A 71-Residue Minibinder Against a Pyruvate/Ketoisovalerate Oxidoreductase Domain

The surface to be covered was built around a target strand running from His32 to Asn38. Beside it lay helix residues Glu20, Ser23, Lys24 and Phe27, with Tyr84 and Lys146 on other helices, and loop residues including Asn30, Lys31, Asp58, Ile59, Pro62 and Lys63. It was a mixed patch: greasy at Phe27, Val33 and Phe35, positively charged at the lysines, negatively charged at Glu20 and Asp58. The target was a pyruvate/ketoisovalerate oxidoreductase catalytic domain-containing protein from the Patescibacteria group, and the sequence shown may be one domain of it.

Target sequence: MLFKILIAGDGGQGVQTMAEIISKAAFQNNKHVSFVPNYGLEQRGGASLAFIQISDRDIVYPKFSKPDILVLMSEQARERAKLYCDELRIENKELRVYNLNDFAATIEAQNIKPFSHNIFLLGVLALVLGQKEICEKEKVFELLEKKISQKPGWEDNKKAFAAGEDCFLMASR

The binder was a small protein with three strands and a helix.

Starting binder sequence: DDEDERVYKIIVLIEEDEELGPDRVVVWIAVEAENNWFIEGMPVPKSAVESEEDLEELAQAFLDFLFGDDD

Predicted complex (target, then binder):
Amino acid sequence: MLFKILIAGDGGQGVQTMAEIISKAAFQNNKHVSFVPNYGLEQRGGASLAFIQISDRDIVYPKFSKPDILVLMSEQARERAKLYCDELRIENKELRVYNLNDFAATIEAQNIKPFSHNIFLLGVLALVLGQKEICEKEKVFELLEKKISQKPGWEDNKKAFAAGEDCFLMASR
Amino acid sequence: DDEDERVYKIIVLIEEDEELGPDRVVVWIAVEAENNWFIEGMPVPKSAVESEEDLEELAQAFLDFLFGDDD
């Protein structure tokens, strides 16, 4: 299995935090991992991209142009992500897209704070990783807790993660 | 090592990349564990990797990230 994830957002939206946790969780579950943070980004003000590959076998090349999953946290980042999805067009049948804007109603109803939007998406992705048998969602949460539980806002982040998990079950397809 | 079969290899490579301009490079760090590996590509200023000691510090920070606690 080779599973390719591209995460794209604005600087400051926590793209790299999500990517680091996902990559580490997969690696600790004995998967081969390739992680390329911020590749091709110019300095401040631009999009933040993270490229992740996860496989049961050796990863021959650390870059890819055809993700299996695209995570979008802003429309600005969508334009930058198109450079890496040239064959697949962002259409609904071939590429699984998790756009933060598509969860706006749930985020408002659950009162998910803006600083926790990335953690909400991480909760969604934790279920995806479990469904693909990459690692258990509990492993993702464990690493999240180790990384940020001592920082302000942990209770909001815990709520966001749980809400993302729940939303995956309703939003799959 | 003191561990049973906990052996890993670290490979650090520096690659120039036209997209990054003349003042930055990509540092590739790969850790091969017993049954899998992790590779990361980090664009950094050339000044951050002028010596072998700089590379050793980057490699150690990466190992701490993968196998250690954040604190």
């Amino acid at each position: 299995m080779l599973f390719k994830i591209l995460i794209a957002g604005d600087g400051g939206q926590g793209v790299q935090t999500m990517a680091e946790i996902i990559s580490k969780a997969a690696f600790q579950n004995n998967k081969h991992v390739s992680f390329v943070p911020n590749y091709g980004l110019e300095q401040r003000g631009g999009a933040s991209l993270a490229f992740i590959q996860i496989s049961d076998r050796d990863i021959v090349y650390p870059k890819f142009s055809k993700p299996d999953i695209l995570v979008l946290m802003s429309e600005q980042a969508r334009e930058r992500a198109k450079l890496y999805c040239d064959e697949l067009r962002i259409e609904n049948k071939e590429l699984r897209v998790y756009n933060l804007n598509d969860f706006a109603a749930t985020i408002e109803a659950q009162n998910i704070k803006p600083f926790s939007h990335n953690i909400f998406l991480l909760g969604v992705l934790a279920l995806v990783l479990g469904q693909k048998e990459i690692c258990e969602k509990e492993k993702v949460f464990e690493l999240l807790e180790k990384k940020i539980s001592q920082k302000p806002g942990w209770e909001d982040n815990k709520k966001a993660f749980a809400a993302g998990e729940d939303c995956f079950l309703m939003a799959s397809r | 090592d003191d561990e049973d079969e906990r052996v890993y290899k670290i490979i650090v490579l520096i690659e120039e990349d036209e997209e990054l301009g003349p003042d930055r490079v990509v540092v590739w760090i790969a850790v091969e564990a017993e049954n899998n590996w992790f590779i990361e590509g980090m664009p950094v200023p050339k000044s951050a990797v002028e010596s072998e000691e700089d590379l050793e510090e980057l490699a150690q920070a990466f190992l701490d990230f993968l196998f250690g606690d954040d604190d």

Structures and effects alike were computed, not measured in any experiment, so whether any of these designs truly binds is unknown. The starting design had no reliable modelled placement on the target, so its contacts could not be described. Each round changed the best design so far, called the reference.

Round 1. Two substitutions were made together: Asn36 to Pro, in the third strand, and Phe67 to Ala, in the helix. The pair was predicted to bind worse, and the reference stayed as it was. Neither version gave a trustworthy placement, so no contact explains the drop. One possible reason is that proline, which lacks a backbone N-H, suits a strand poorly.

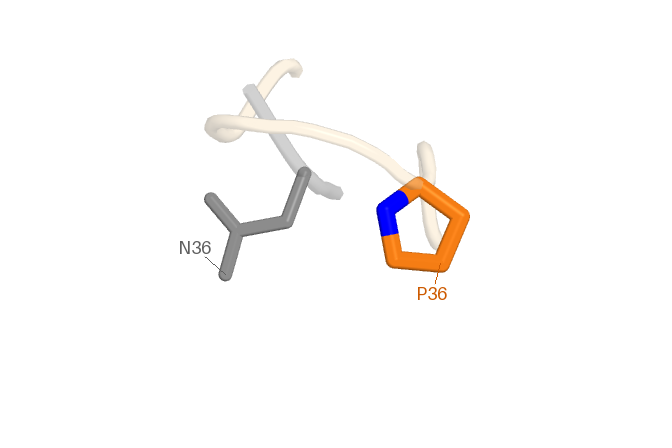
Asn36 to Pro, with the old side chain in gray and the new one in orange; no target residue, which would be blue, is close enough to be drawn. These views use one predicted model apiece and draw its polar contacts as dashes; the discussion ignores those that don't recur across predictions.

Round 2. Glu19 to Gln, in a loop, was combined with Phe38 to Val, in the third strand. Predicted affinity fell, and neither substitution was kept. Glutamine removed a negative charge and valine removed an aromatic ring, but the models were too uncertain to say what either residue had been touching. The loss of hydrophobic bulk at position 38 may have contributed.

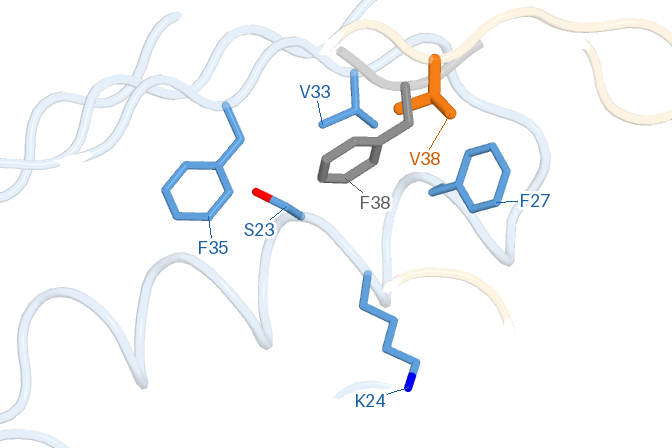
Phe38 to Val, with target residues Ser23, Lys24, Phe27, Val33 and Phe35.

Round 3. The substitutions were Leu20 to Phe, in the loop before the second strand, and Phe67 to Asp, in the helix. Together they were expected to reduce affinity, so the reference did not change. Again there was no dependable interface to compare. Replacing a large aromatic side chain with a charged one at position 67 could have been costly, though the pairing leaves the blame open.

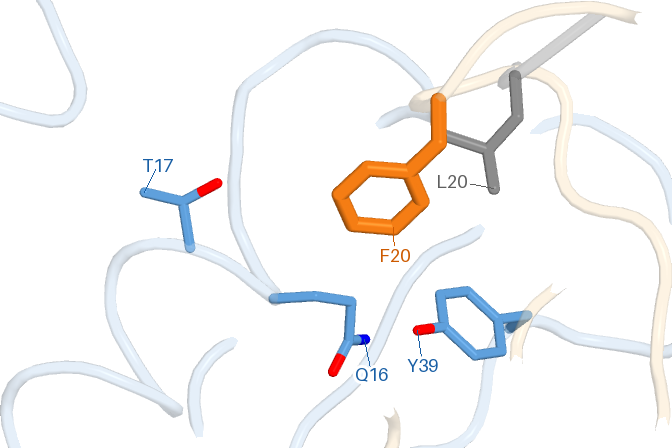
Leu20 to Phe, with target residues Gln16, Thr17 and Tyr39.

Round 4. Phe65 to Met, in the helix, was tried alone. It was predicted to diminish binding and was dropped. Both side chains are hydrophobic, but methionine is flexible and has no ring, so lost aromaticity is a reasonable guess at the cause. The models offered no contacts to test that guess.

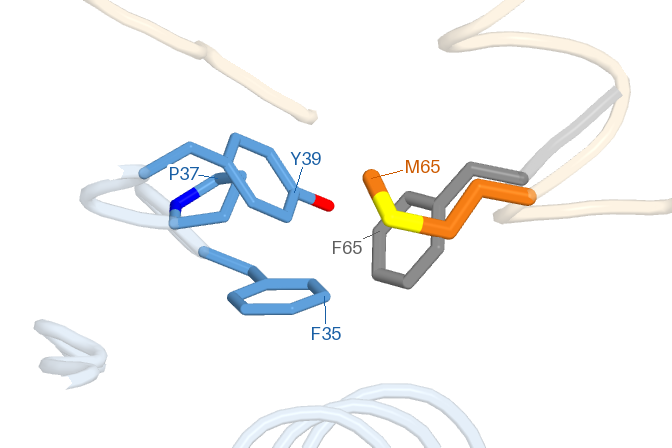
Phe65 to Met, with target residues Phe35, Pro37 and Tyr39.

Round 5. Val31 to Ala, in the second strand, was another single substitution. The modelled effect was weaker binding, and valine stayed in the reference. Alanine has less hydrophobic bulk, which may have mattered to the binder's own packing or to the interface. Without a settled placement, the two could not be told apart.

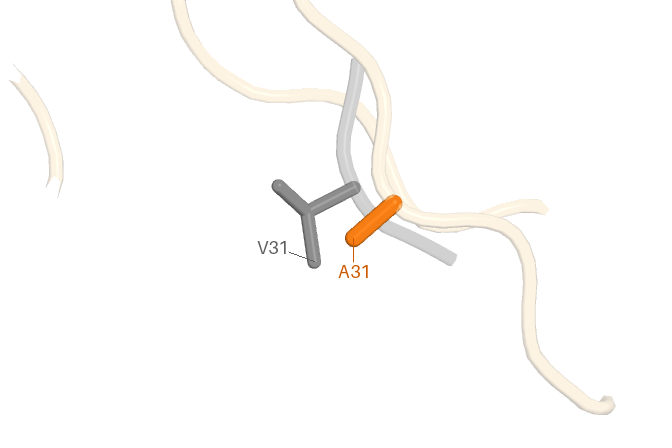
Val31 to Ala; no target residue is close enough to be drawn.

Round 6. Gly41 to Trp put the largest natural side chain where the third strand had none. This substitution, made alone, was predicted to bind worse, and glycine was retained. Sheer size is the likeliest objection, but the placement was too unsure to show a clash.

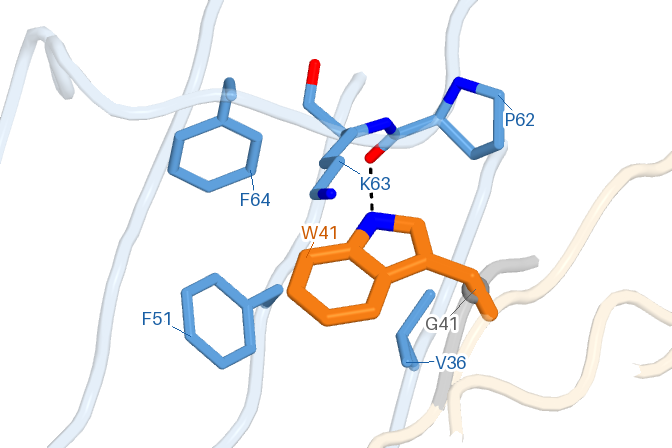
Gly41 to Trp, with target residues Val36, Phe51, Pro62, Lys63 and Phe64.

Round 7. Three substitutions came together: Leu20 to Tyr in the loop, Trp37 to Lys in the third strand, and Phe65 to Trp in the helix. The set was predicted to boost binding by a large margin, and all three were carried forward. A clear interface now appeared. Lys37 formed a salt bridge with the target's Asp58, while its backbone hydrogen-bonded to His32 and to the backbone of Val33. Trp65 lay against Glu20 and Lys24, and its backbone hydrogen-bonded to Lys24. Tyr20 made only light contact with Pro37, Asn38 and Leu41. The opposite charges of Lys37 and Asp58 probably helped, but the gain belongs to the set, not to any one member.

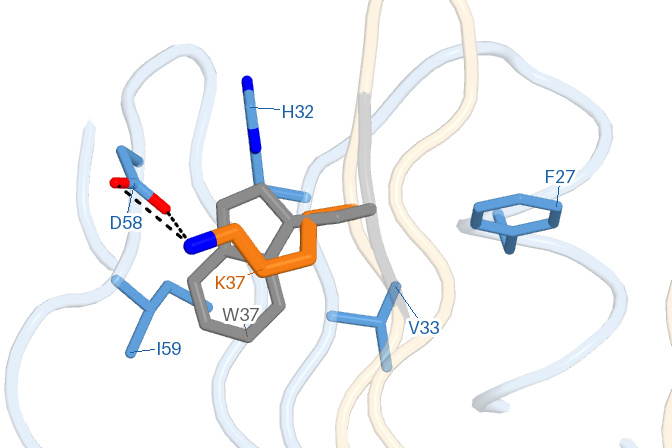
Trp37 to Lys, with target residues Phe27, His32, Val33, Asp58 and Ile59.

Round 8. Asn36 to Gly and Phe38 to Lys were made together in the third strand. Predicted affinity fell sharply, and the reference kept both original residues. There, the side chain of Asn36 had hydrogen-bonded to the backbone of Phe27 and Lys31, and Phe38 had nestled among Ser23, Phe27, Val33 and Phe35. With the pair in place, no dependable interface remained. A charged lysine is a poor match for that largely hydrophobic pocket, though this round alone could not separate the two effects.

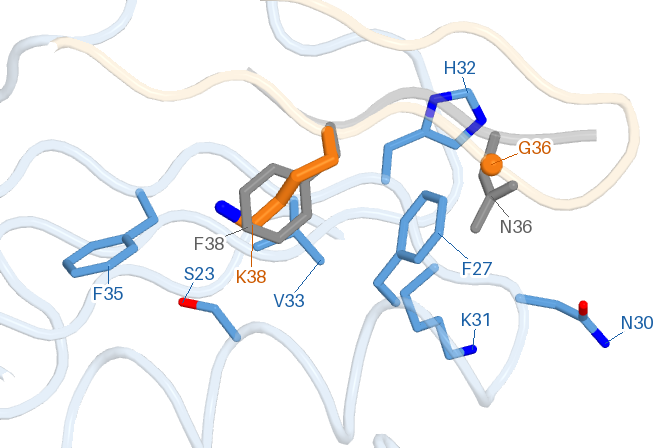
Phe38 to Lys and Asn36 to Gly, with target residues Ser23, Phe27, Asn30, Lys31, His32, Val33 and Phe35.

Round 9. This round joined Glu19 to Gln in the loop, Glu40 to Ser in the third strand, and Leu66 to Gly in the helix. The trio was expected to reduce affinity and was set aside. Glu19 had hydrogen-bonded to Tyr84, and Gln19 held no steady contact. Ser40 exchanged packing against Phe35 for a side-chain hydrogen bond to that residue's backbone. Leu66 had rested on Phe27 with its backbone hydrogen-bonded to Gln28; Gly66 only grazed Lys24. Trp65 gained a hydrogen bond to Glu20, but Gly41 lost its backbone pairing with Phe35. Losing leucine's hydrophobic side chain beside Phe27 may account for part of the decline.

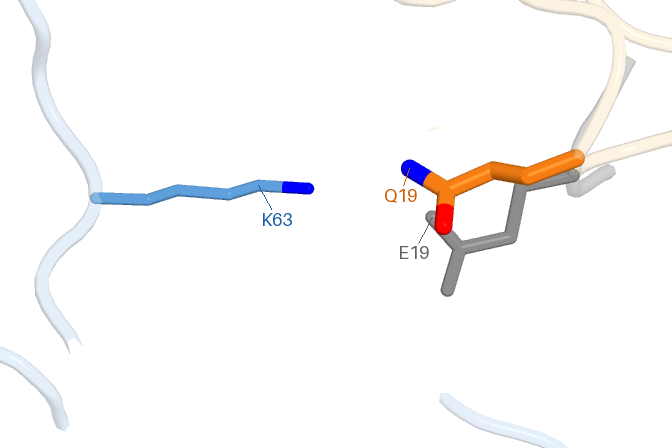
Glu19 to Gln, with target residue Lys63.

Round 10. Tyr20 to Trp, in the loop, was paired with Leu66 to Thr, in the helix. The prediction was much weaker binding, so tyrosine and leucine stayed. Tyr20 had touched Pro37, Asn38 and Leu41 only lightly, whereas Leu66 had packed against Phe27. The new pair left no reliable placement. Threonine is smaller and more polar than leucine, a plausible handicap beside Phe27, but tryptophan's share is unknown.

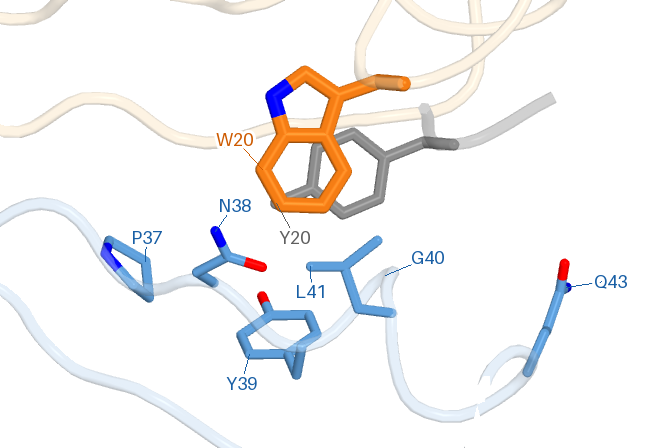
Tyr20 to Trp, with target residues Pro37, Asn38, Tyr39, Gly40, Leu41 and Gln43.

Round 11. Glu40 to Lys, in the third strand, reversed a charge and was made alone. It was predicted to bind better, and Lys40 joined the reference. Both side chains lay against Phe35. Elsewhere, Ile39 gained packing against Ser34, while the backbone of Leu66 lost its hydrogen bond to Gln28. No new charged partner appeared, so the contacts do not really explain the improvement.

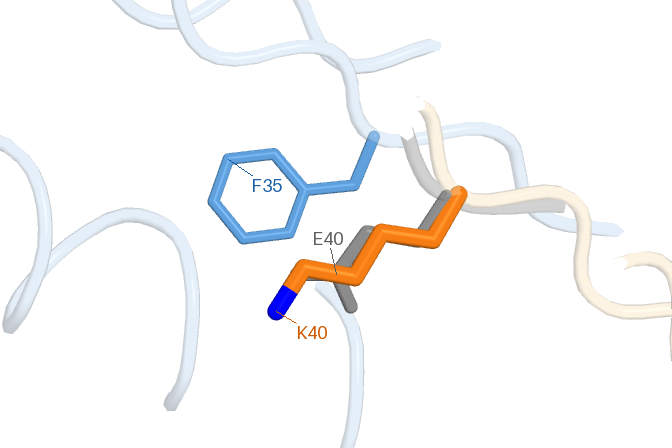
Glu40 to Lys, with target residue Phe35.

Round 12. Phe38 to Lys returned, this time without a partner. Binding was again predicted to be far worse, and phenylalanine remained in the reference. The aromatic ring had sat against Ser23, Phe27, Val33 and Phe35; with lysine, the modelled interface could no longer be trusted. This single substitution shows that Lys38 was enough to produce a large predicted loss. The likely reason is a charge placed where the surroundings are mostly hydrophobic.

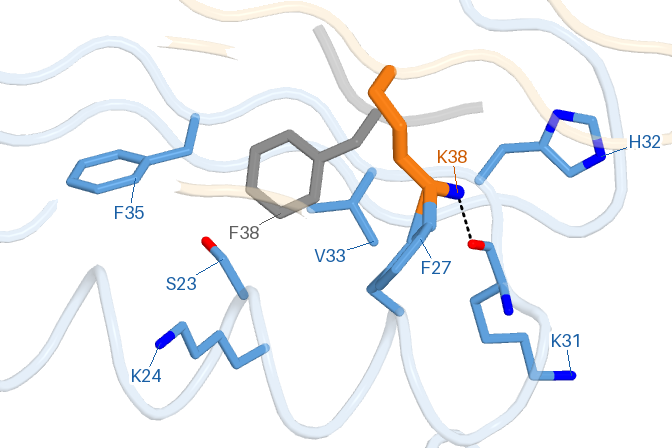
Phe38 to Lys, with target residues Ser23, Lys24, Phe27, Lys31, His32, Val33 and Phe35.

Round 13. Glu19 to Ala, in the loop, was combined with Asn36 to Gly, at the start of the third strand. The pair was expected to enhance affinity, and both substitutions were carried forward. This happened despite visible losses: Glu19 had hydrogen-bonded to Asn38 and Tyr84, and Ala19 merely brushed Tyr84. Asn36 gave up its side-chain hydrogen bonds to the backbone of Phe27 and Lys31, leaving Gly36 in slight contact with Phe27, Lys31 and His32. Neighboring Asn35, however, now hydrogen-bonded through its side chain to the backbone of Phe27 and packed against Phe27 and Asn30. The smaller glycine may have made room for Asn35 to take over, but the two substitutions were not separated.

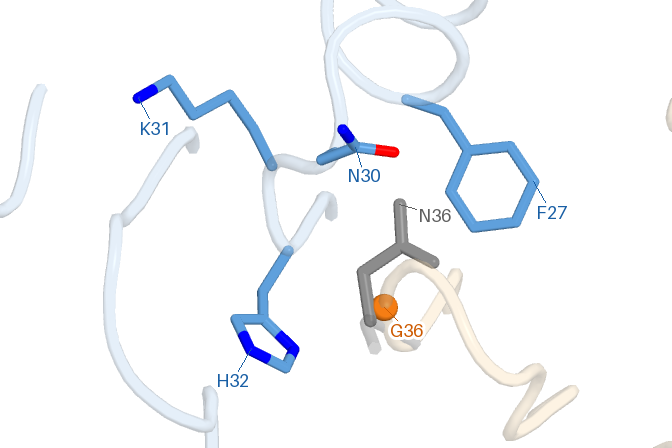
Asn36 to Gly, with target residues Phe27, Asn30, Lys31 and His32.

Round 14. The substitutions were Ile14 to Val in the first strand, Ala33 to Leu in the second, and Ile39 to Phe in the third. Together they were predicted to diminish binding severely, and none was kept. Ile14 had no steady target contact, and Ala33 met Phe27 only slightly. Ile39 was far more engaged, pairing through its backbone with Val33 and Phe35 and packing against Ser34, Ile59 and Pro62. A reliable placement was lost. Added bulk at positions 33 and 39 may have disturbed the fit, but no single culprit can be named.

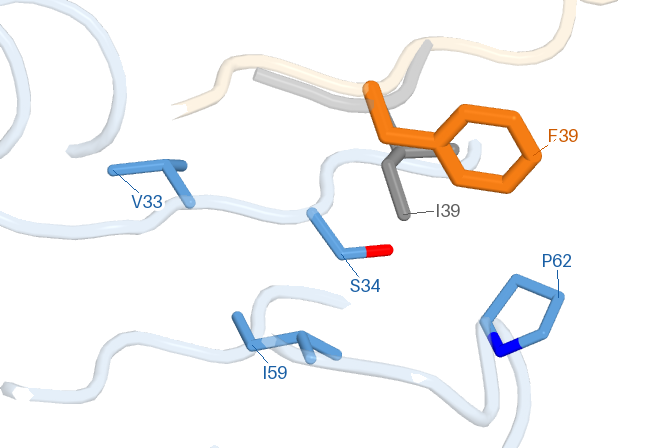
Ile39 to Phe, with target residues Val33, Ser34, Ile59 and Pro62.

Round 15. Phe38 to Val, Ile39 to Phe and Met42 to Val were all made in the third strand. Predicted affinity dropped by a large margin, and the reference was unchanged. The binder settled in a different position. Val38 met Phe35 and Pro37 but not Ser23, Phe27 or Val33. Phe39 kept its packing on Ser34 and Pro62 and its backbone pairing with Phe35, but lost Ile59 and the pairing with Val33. Residue 42 had no steady contact either way. Valine's smaller side chain may have filled the space near Phe27 less well.

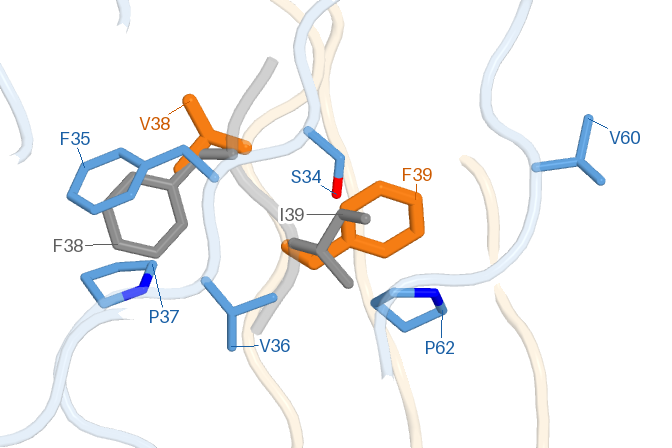
Ile39 to Phe and Phe38 to Val, with target residues Ser34, Phe35, Val36, Pro37, Val60 and Pro62.

Round 16. Phe38 to Val and Ile39 to Phe appeared again, now with Val26 to Ile in the second strand. The trio was predicted to bind far worse and was rejected. The placement shifted once more. Val38 again packed against Phe35 and Pro37, and Phe39 reached Ser34, Val36 and Pro62 while pairing through its backbone with Phe35 alone. Residue 26 had no steady target contact before or after. Exchanging the sizes of side chains 38 and 39 probably suited the surface poorly, though the pair was never split.

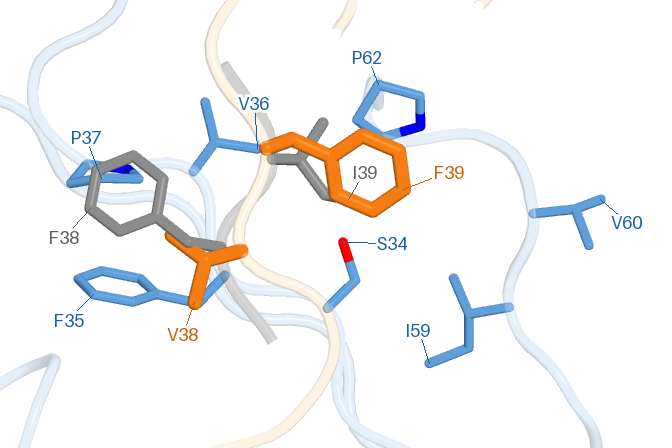
Ile39 to Phe and Phe38 to Val, with target residues Ser34, Phe35, Val36, Pro37, Ile59, Val60 and Pro62.

The best design overall was therefore the reference from round 13, carrying Ala19, Tyr20, Gly36, Lys37, Lys40 and Trp65. It was predicted to bind far better than the starting design, with a confidently modelled interface.

Final binder sequence: DDEDERVYKIIVLIEEDEAYGPDRVVVWIAVEAENGKFIKGMPVPKSAVESEEDLEELAQAFLDWLFGDDD

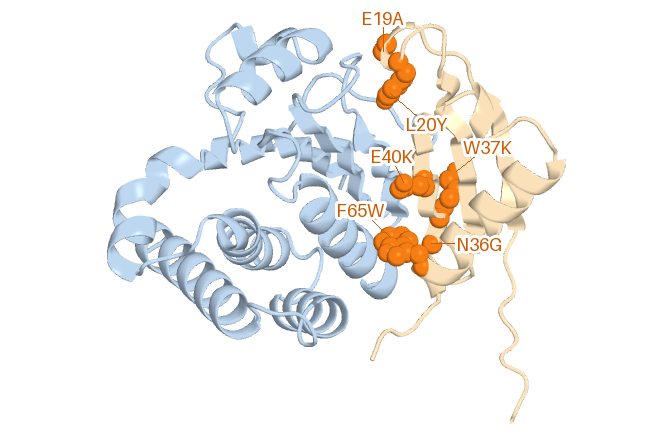
The whole final complex, with the target in pale blue, the binder in pale orange, and the side chains that differ from the start as orange spheres.

What did this target want from a binder? The predictions favored a third strand that paired with the target's His32 to Asn38 strand. Position 38 needed a large aromatic side chain among Ser23, Phe27, Val33 and Phe35. Lysine there was costly even alone, and valine fared poorly in every combination. Position 39 favored isoleucine, since phenylalanine did badly each time, though always with company. Gly41 was best left small.

Position 37 suited a positive charge facing Asp58, and position 65 a tryptophan beside Glu20 and Lys24, but both arrived in one set with Tyr20. Lys40 was favored on its own, for reasons the contacts leave unclear. Ala19 and Gly36 were favored only as a pair, with Asn35 reaching Phe27. On the helix, Leu66 and Phe67 offered hydrophobic cover for Phe27, and every smaller or more polar replacement tested there came in a losing combination.

Several useful-looking contacts were never tested: Glu15 and Asp17 with Lys63, Trp28 over Val36, Pro62 and Lys63, and Pro43 against Pro37. The predictions favor keeping them, matching charge at the rim, and avoiding charge at position 38 or extra bulk along the paired strand.